# Nanobody design against a putative leucine-rich-repeat protein 7

The site on this target posed a problem of mixed chemistry. Lysines and glutamates lay close to small hydroxyl groups and hydrophobic side chains, spread over helix, strand and loop, so a binder had to accommodate both signs of charge while still packing closely. The target was a putative leucine-rich-repeat protein 7 from Sar, possibly a single domain of it, and the binder was a 113-residue nanobody (VHH).

Target sequence: MPPTTCAKALQLWQEKHEDANPEEAEVIKLMCLIPPIEKLDSALNTLVNVKHLSLSTNCIDKMIPLPGLKNLQILSLGRNQIKKIMCLEEAKKFHKISKNFKKLSSKNQ

Starting nanobody: QVQLQESGGGLVQPGGSLRLSCAASGTTIRIPGMGWYRQAPGKERELVASISYDGDTEYAESVEGRFTISRDNVKNTLYLQMNSLKPEDTAMYYCRDDLRGSWGQGTQVTVSS

Computed backbone of the complex, before any changes:
């Protein structure tokens, strides 16, 4: 099966949350998807109100700029499955949820 | 609108355990994703543990391995099991509903000898 896109992940989130509008949400958790997300994409830029976005436990291999996340405070990217051996340090992925990342949107990686 | 009521706080010695509860009531039968937050005097409120709609959990580094978030969808109750408590865990603890952004009133946890 092809990877779950960010757009599809948001659609699934909406279906699970009484058709709530993701653009109004302050907390969105797109964790442990099956099939996993492999690539971030621009669909996430619609999340203009989100303060806490979790993408943990997927297979994301690269961070991209997300300038639309204007209110983002916490970005969780822990337990993304790195397919190359040199990226073995999955235990370090929890650091984002343990820290207040108030300037994340202005320093988005 | 969901109403949240925390309980289970108290005074405990270092190394002790407490279990916090957050009872959810209102128009929603099933709890959405939720989180436990804490605020110590003079500090900003910080996320401690979170659980998604599907039951996936995440923890702050400072509590990893010591705290466990869980929920009971039948009772509409969120829990935080806190083990090996340290003085640094002293704070007012709040639960929060991901979908509606509601806060509970909080329950005080004090870890002191």
């Amino acid at each position: 099966m092809p990877p779950t896109t960010c757009a599809k992940a948001l659609q699934l989130w909406q279906e699970k949350h009484e058709d709530a509008n993701p653009e109004e949400a302050e907390v969105i958790k797109l964790m442990c998807l099956i099939p996993p997300i492999e690539k971030l994409d621009s669909a996430l830029n619609t999340l203009v109100n989100v303060k806490h976005l979790s993408l943990s436990t997927n297979c994301i291999d690269k961070m991209i700029p997300l300038p639309g996340l204007k209110n983002l405070q916490i970005l969780s990217l822990g337990r993304n499955q790195i397919k190359k051996i040199m990226c073995l340090e999955e235990a370090k992925k929890f650091h984002k949820i343990s820290k207040n990342f108030k300037k994340l949107s202005s320093k988005n990686q | 609108q969901v109403q949240l009521q925390e309980s289970g706080g108290g005074l405990v010695q270092p190394g002790g355990s407490l279990r916090l509860s957050c009872a959810a009531s209102g128009t929603t039968i099933r709890i959405p994703g939720m989180g436990w937050y804490r605020q110590a005097p003079g500090k900003e409120r910080e996320l401690v543990a979170s659980i998604s709609y599907d039951g996936d959990t995440e923890y702050a580094e400072s509590v990893e391995g010591r705290f466990t978030i869980s929920r009971d969808n039948v009772k509409n109750t969120l829990y935080l099991q806190m083990n090996s408590l340290k003085p640094e865990d002293t704070a007012m603890y709040y639960c929060r509903d991901d979908l509606r952004g509601s806060w509970g009133q909080g329950t005080q946890v004090t870890v002191s000898s």

All structures and binding effects described here came from prediction, not from experiment. A script chose each edit and applied it to the parent sequence, meaning the best design up to that point, against which the variant was then compared. Residues were numbered sequentially along each chain, without an antibody numbering scheme.

## M34E

Binder Met34, in CDR1, made a backbone hydrogen bond to Lys29 on a target strand. Replacing it with glutamate gave a predicted gain, and M34E became the parent sequence.

Glu34 kept that bond, while binder Asp56 stopped packing against target Cys32 and binder Asp98 against target Lys29. Extra negative charge near the lysine may have helped, but no new salt bridge appeared, and the contacts did not explain the gain.

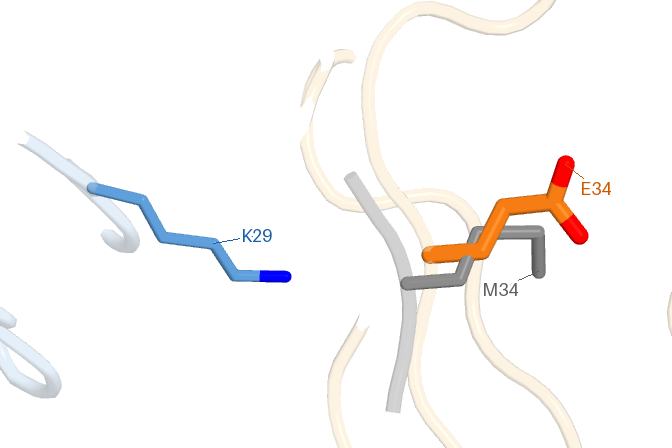
M34E beside target Lys29, with the old side chain in gray, the new one in orange and the target's residues in blue. Dashes in these pictures mark polar contacts in a single prediction; the text follows the consensus of the predictions, so the two can differ.

## R100A

Binder Arg100, in CDR3, formed a salt bridge with Glu18 in a target loop. Cutting it back to alanine was predicted to diminish binding greatly.

The variant could not be placed on the target with confidence. Alanine had neither the charge nor the reach to pair with the glutamate, which suggested that this bridge helped anchor CDR3.

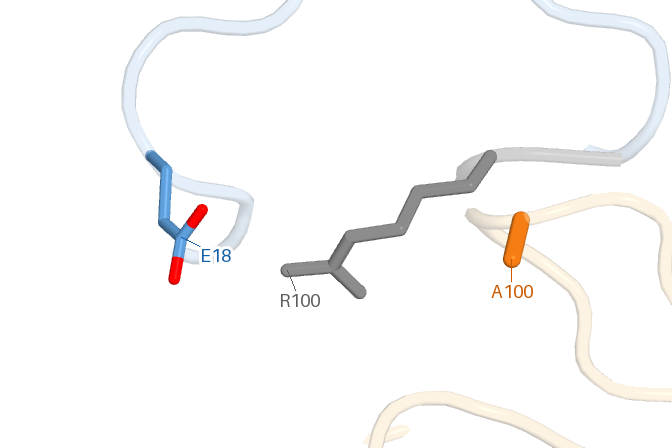
R100A with target Glu18.

## Y59I

Binder Tyr59, in CDR2, only grazed target Phe101. With isoleucine in its place, predicted binding was about the same, and the parent sequence was retained.

Ile59 brushed target Asn100 and Phe101, and binder Asp56 regained its contact with target Cys32. The aromatic ring apparently contributed little at this edge of the interface.

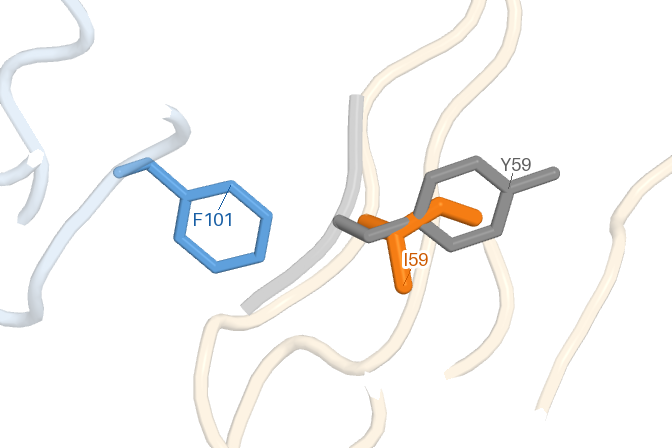
Y59I with target Phe101.

## S50F

Binder Ser50, in CDR2, lay in light contact with target Lys29 and His52. Phenylalanine at this position brought a large predicted loss.

No reliable binding arrangement emerged. The serine probably occupied a tight space facing the target's strands, where a benzyl group would have pushed the surfaces apart. Slight contact evidently did not guarantee spare room.

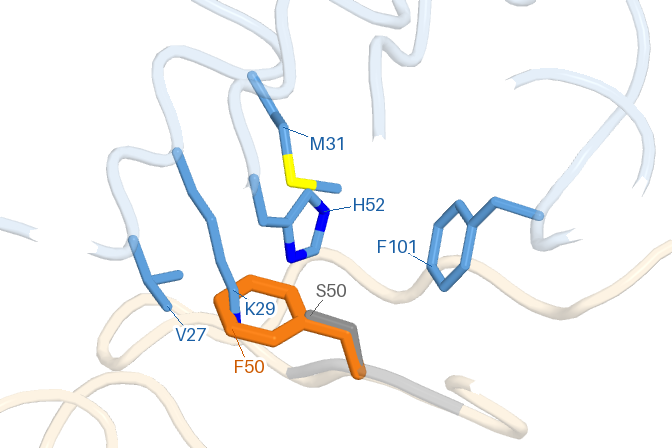
The S50F variant laid onto the earlier design's pose, with target Val27, Lys29, Met31, His52 and Phe101.

## Y53L

Binder Tyr53, in CDR2, packed against Lys16 on a target helix. The change to leucine was predicted to impair binding.

Leu53 still met Lys16 and also reached target His17. Binder Asp56 and Glu58 picked up packing with target Cys32 and Ser56, respectively, while binder Leu99 lost its contact with target Glu18. The added contacts did not compensate, perhaps because tyrosine's flat ring suited the long lysine side chain better than a branched aliphatic group did.

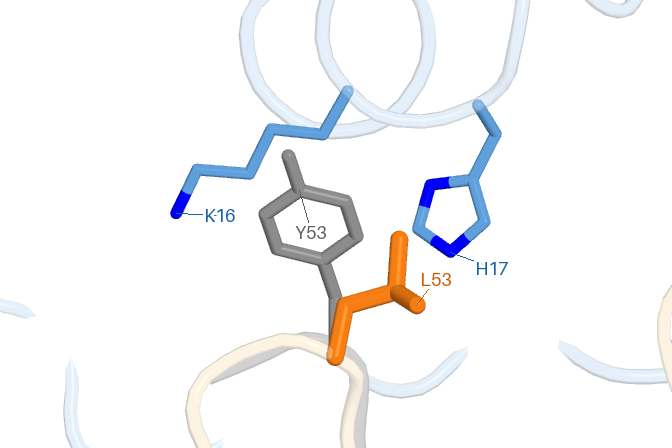
Y53L with target Lys16 and His17.

## I51E

Binder Ile51, in CDR2, made a backbone hydrogen bond to target Lys29. It was exchanged for glutamate, and the result was a large predicted loss.

The bond survived, but the binder shifted and its Leu99 came away from target Glu18. In nanobodies this isoleucine usually points inward and supports CDR2, so a charge there may have disturbed the loop's footing.

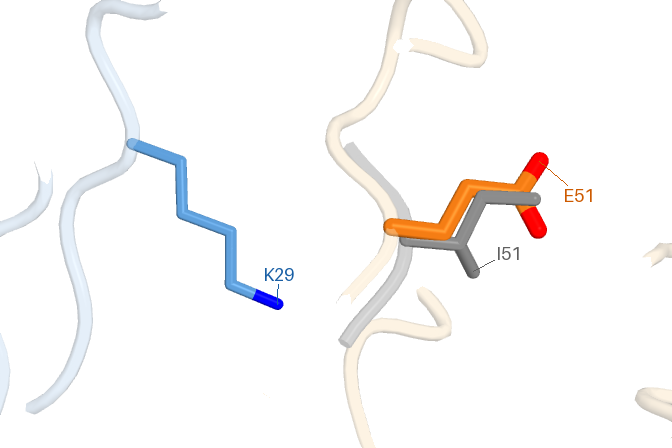
I51E with target Lys29.

## S52T

Binder Ser52, in CDR2, rested against target Lys29. Threonine, which kept the hydroxyl and added a methyl group, was predicted to impair binding severely.

The prediction gave no dependable pose. A plausible reading was that the fit against the lysine left no space for a branch so close to the backbone.

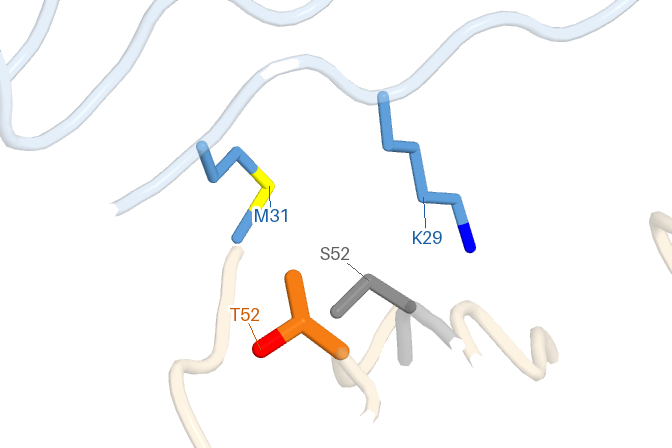
S52T with target Lys29 and Met31.

## D56S

Binder Asp56, in CDR2, packed against Met31 in a target loop. Substituting serine led to a large predicted loss.

The binder's position became uncertain. The packing contact alone hardly explained so strong an effect, though the carboxylate may have shaped the CDR2 turn or complemented the site's positive charges.

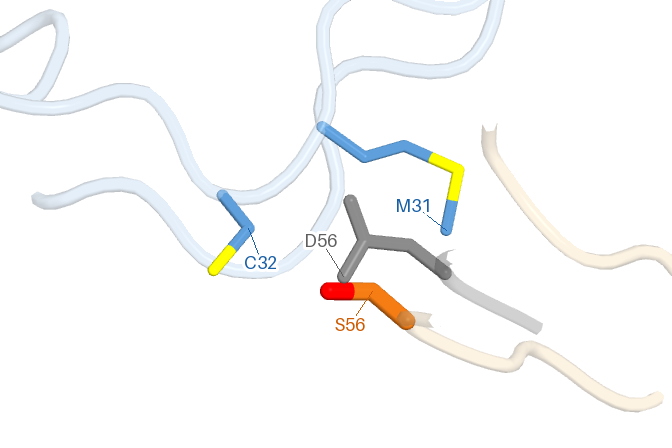
D56S with target Met31 and Cys32.

## Y59L

Leucine was tried in place of binder Tyr59, with its faint contact to target Phe101. Predicted binding was essentially unchanged, and the edit was not kept.

Leu59 had no persistent partner on the target, although binder Asp56 again touched target Cys32. As with isoleucine, the ring seemed dispensable.

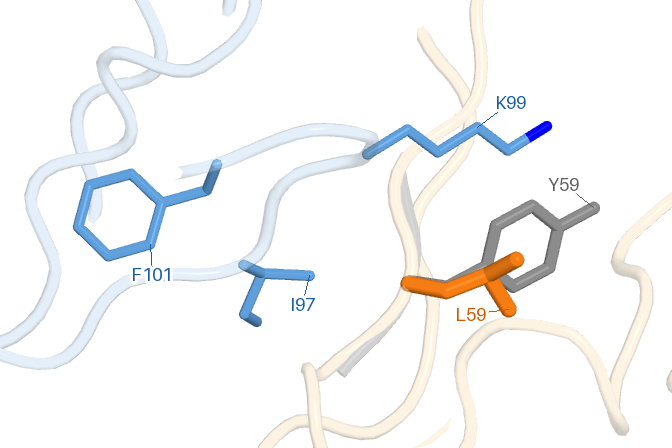
Y59L with target Ile97, Lys99 and Phe101.

## Y59Q

The same binder tyrosine, at the fringe of target Phe101, was changed to polar glutamine. This produced neither a clear predicted gain nor a loss, so the parent sequence stood.

Gln59 made no steady contact. The pose moved, and binder Leu47 and Glu58 lost the packing they had with target Phe101 in the parent. Position 59 thus appeared to need neither an aromatic nor a hydrophobic side chain.

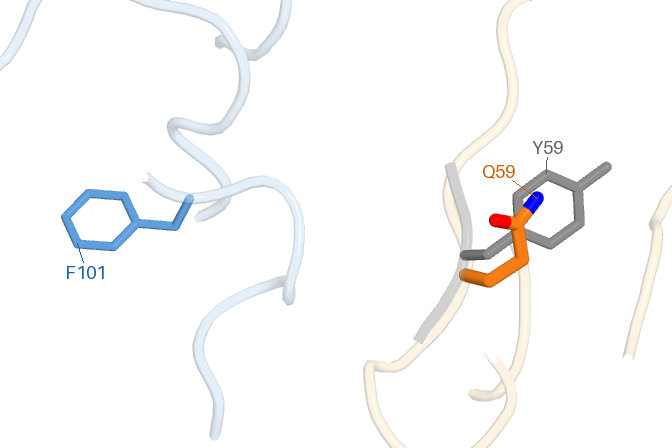
Y59Q with target Phe101.

## E58D

Binder Glu58, in CDR2, hydrogen-bonded to target Ser54, Ser56 and Ser76 and packed against target Met31 and Phe101. Shortening it to aspartate was predicted to diminish binding sharply.

No confident complex was obtained. The charge was preserved, so the likely problem was geometry: hydrogen bonds depend on distance and angle, and a carboxylate set back by a methylene may have fallen short of the serines.

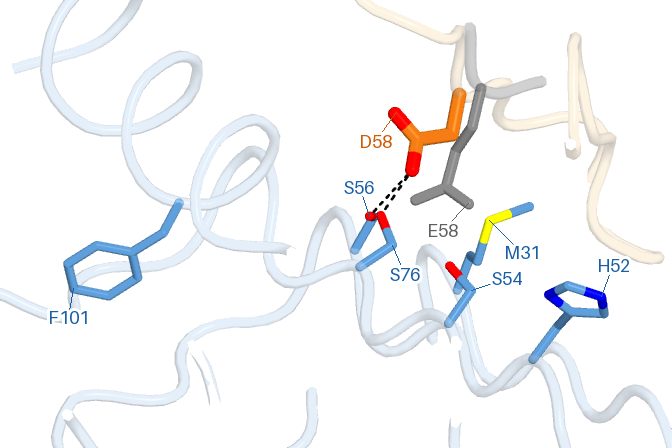
E58D with target Met31, His52, Ser54, Ser56, Ser76 and Phe101.

## D56T

Binder Asp56, lying against target Met31, was replaced with threonine. A large predicted loss followed.

As with serine, the binder found no well-defined placement. Threonine was close to aspartate in size, so the shared result pointed to the carboxylate's charge or shape more than to bulk, although no charged partner was identified.

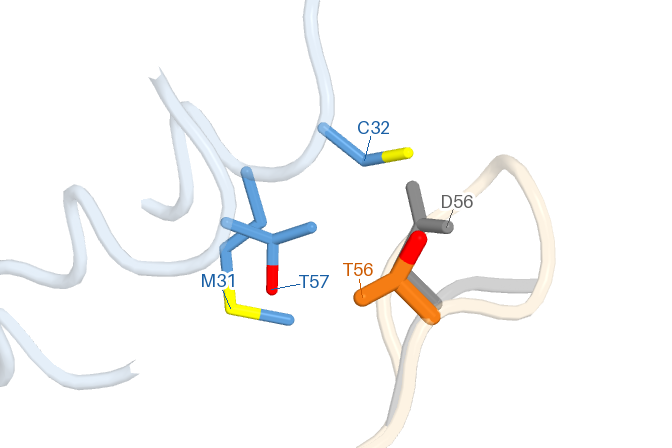
D56T with target Met31, Cys32 and Thr57.

## Y53W

Binder Tyr53, which lay along target Lys16, was enlarged to tryptophan. The edit was predicted to impair binding greatly.

Trp53 still packed against Lys16, but the pose changed. Binder Asp56 gained a hydrogen bond to target Thr57, and binder Leu47 and Glu58 left target Phe101. Taken with the leucine variant, this suggested that tyrosine's particular size and shape mattered, with the wider indole perhaps fitting only by displacing the binder.

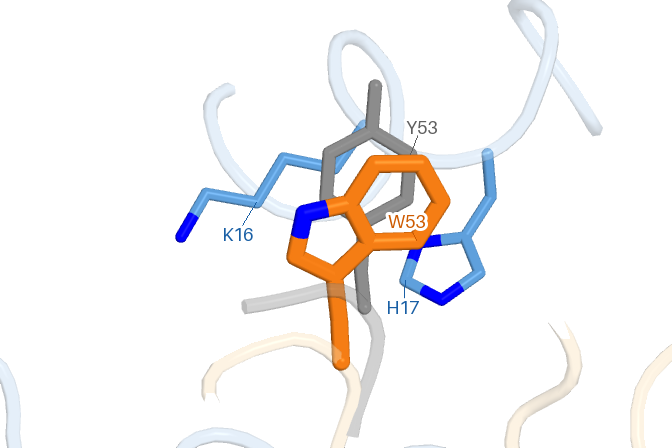
Y53W with target Lys16 and His17.

## D54R

Binder Asp54, in CDR2, formed a salt bridge with target Lys16. Reversing its charge with arginine gave a predicted loss.

In a shifted pose, Arg54 hydrogen-bonded to the backbone of target Cys32 and packed against target Leu33 and Ile34. Binder Ser52, Tyr53 and Asp56 gained contacts with target Met31, Trp13 and Cys32, respectively, while binder Leu47 and Glu58 lost target Phe101. The new contacts apparently could not make up for replacing an ion pair with like charges.

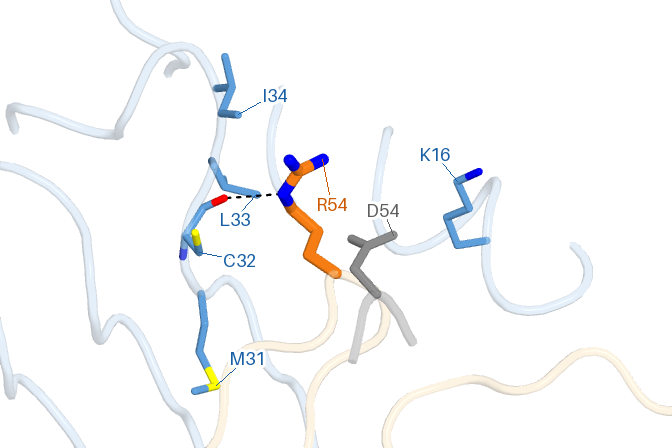
D54R with target Lys16, Met31, Cys32, Leu33 and Ile34.

## D98E

Binder Asp98, in CDR3, packed against target Val27 and formed a salt bridge with target Lys29. Lengthening it to glutamate was predicted to boost binding, and M34E/D98E became the parent sequence.

Glu98 kept both interactions in a shifted pose, in which binder Leu47 and Glu58 no longer packed against target Phe101. No added contact accounted for the gain. The longer, more flexible side chain may have let the carboxylate meet the lysine at a better angle.

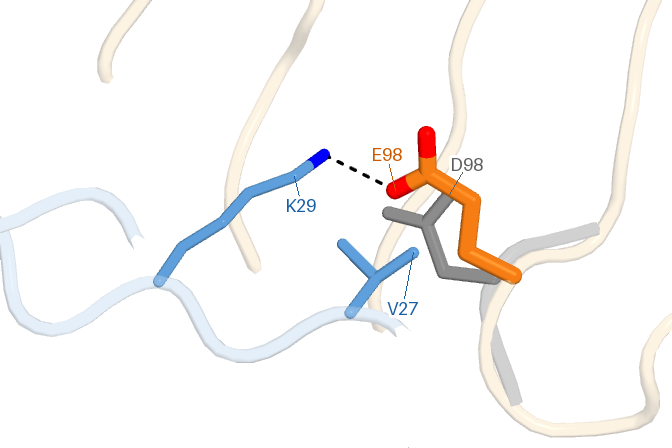
D98E with target Val27 and Lys29.

## R100I

In the new parent sequence, binder Arg100 still paired with target Glu18. Isoleucine in its place caused a large predicted loss.

The binder could not be positioned reliably. Hydrophobic bulk did no more to preserve the pose than alanine had, strengthening the inference that the position needed a long, positively charged side chain.

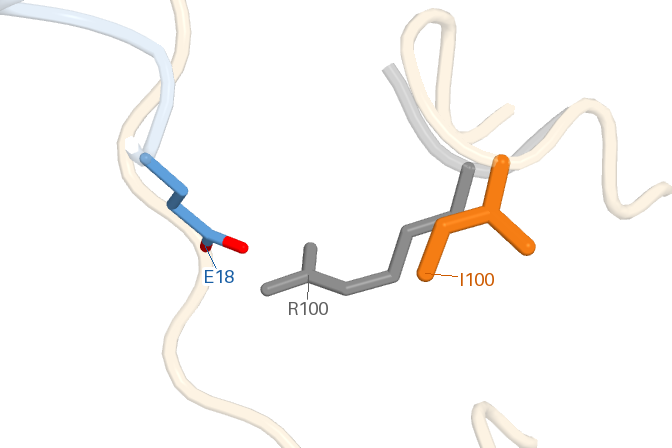
The R100I variant laid onto the earlier design's pose, with target Glu18.

## G33F

Binder Gly33, in CDR1, made only glancing contact with target Lys29. Introducing phenylalanine was predicted to diminish binding greatly.

Phe33 touched the lysine just as lightly, and the binder moved. The ring found no useful packing on the target and may have crowded the neighboring loops or restricted a backbone conformation that glycine allowed.

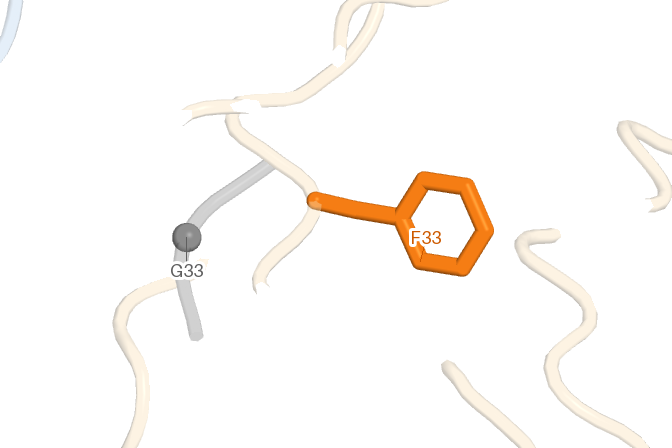
G33F, with the old binder laid onto the new pose and no target residue close enough to be drawn.

## E58H

Binder Glu58 still hydrogen-bonded to target Ser54, Ser56 and Ser76 and lay against target Met31. Exchanging it for histidine resulted in a large predicted loss.

No trustworthy pose remained. An imidazole could form hydrogen bonds, but probably not in the arrangement offered by an extended carboxylate. Together with the aspartate variant, this implied a need for both glutamate's reach and its end group.

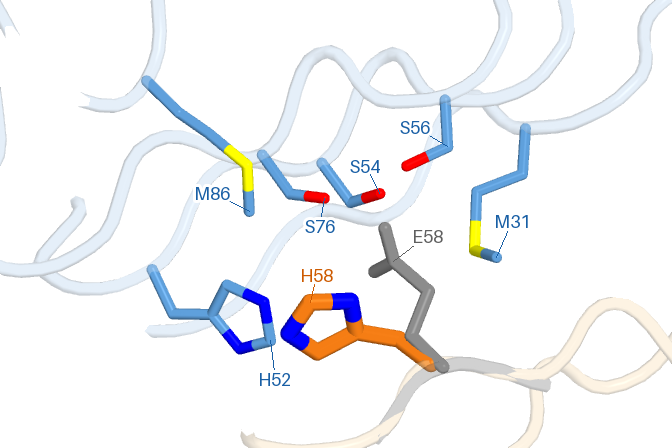
The E58H variant laid onto the earlier design's pose, with target Met31, His52, Ser54, Ser56, Ser76 and Met86.

## The resulting design

The best design overall was M34E/D98E. It showed a large predicted gain over the starting nanobody, although confidence in its modelled interface was only moderate.

Final nanobody: QVQLQESGGGLVQPGGSLRLSCAASGTTIRIPGEGWYRQAPGKERELVASISYDGDTEYAESVEGRFTISRDNVKNTLYLQMNSLKPEDTAMYYCRDELRGSWGQGTQVTVSS

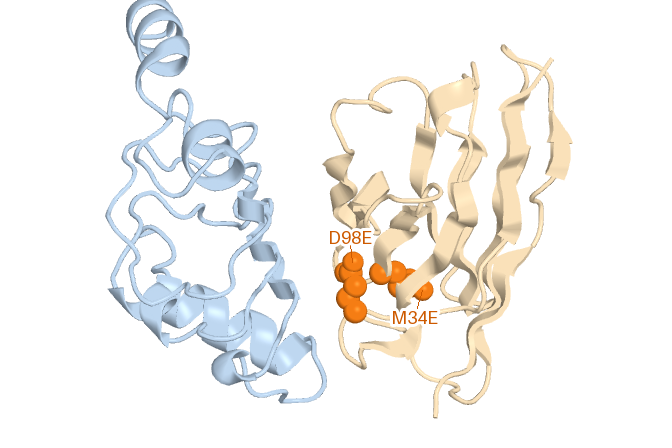
The whole final complex, with the target in pale blue, the binder in pale orange and the side chains that differ from the start as orange spheres.

## What the predictions favored for this target

The modelled interface centered on target Lys29, which formed backbone hydrogen bonds with binder Glu34 and Ile51, a hydrogen bond with binder Ser50 and a salt bridge with binder Glu98, and lay against binder Ser52. The predictions favored glutamate at binder positions 34 and 98, small residues at 33, 50 and 52, and isoleucine over an acid at 51.

Around that center, they favored matched charges, with binder Asp54 opposite target Lys16 and binder Arg100 opposite target Glu18. They also favored binder Glu58 at the target's serine cluster, Tyr53 along target Lys16 and Asp56 against target Met31. Other binder contacts were never tested by an edit: Arg96 paired with target Glu26, framework Leu47 covered target His52 and Ile74, and Pro32 and Leu99 met target His17. Binder position 59 tolerated every replacement tried, and packing against target Phe101 appeared optional.

The edits to avoid were those that added bulk near target Lys29, removed or reversed an interface charge, shortened binder Glu58 or replaced binder Tyr53. Even conservative changes could be costly, and a well-placed charge or hydrogen bond appeared to matter more to predicted binding than additional contacts did.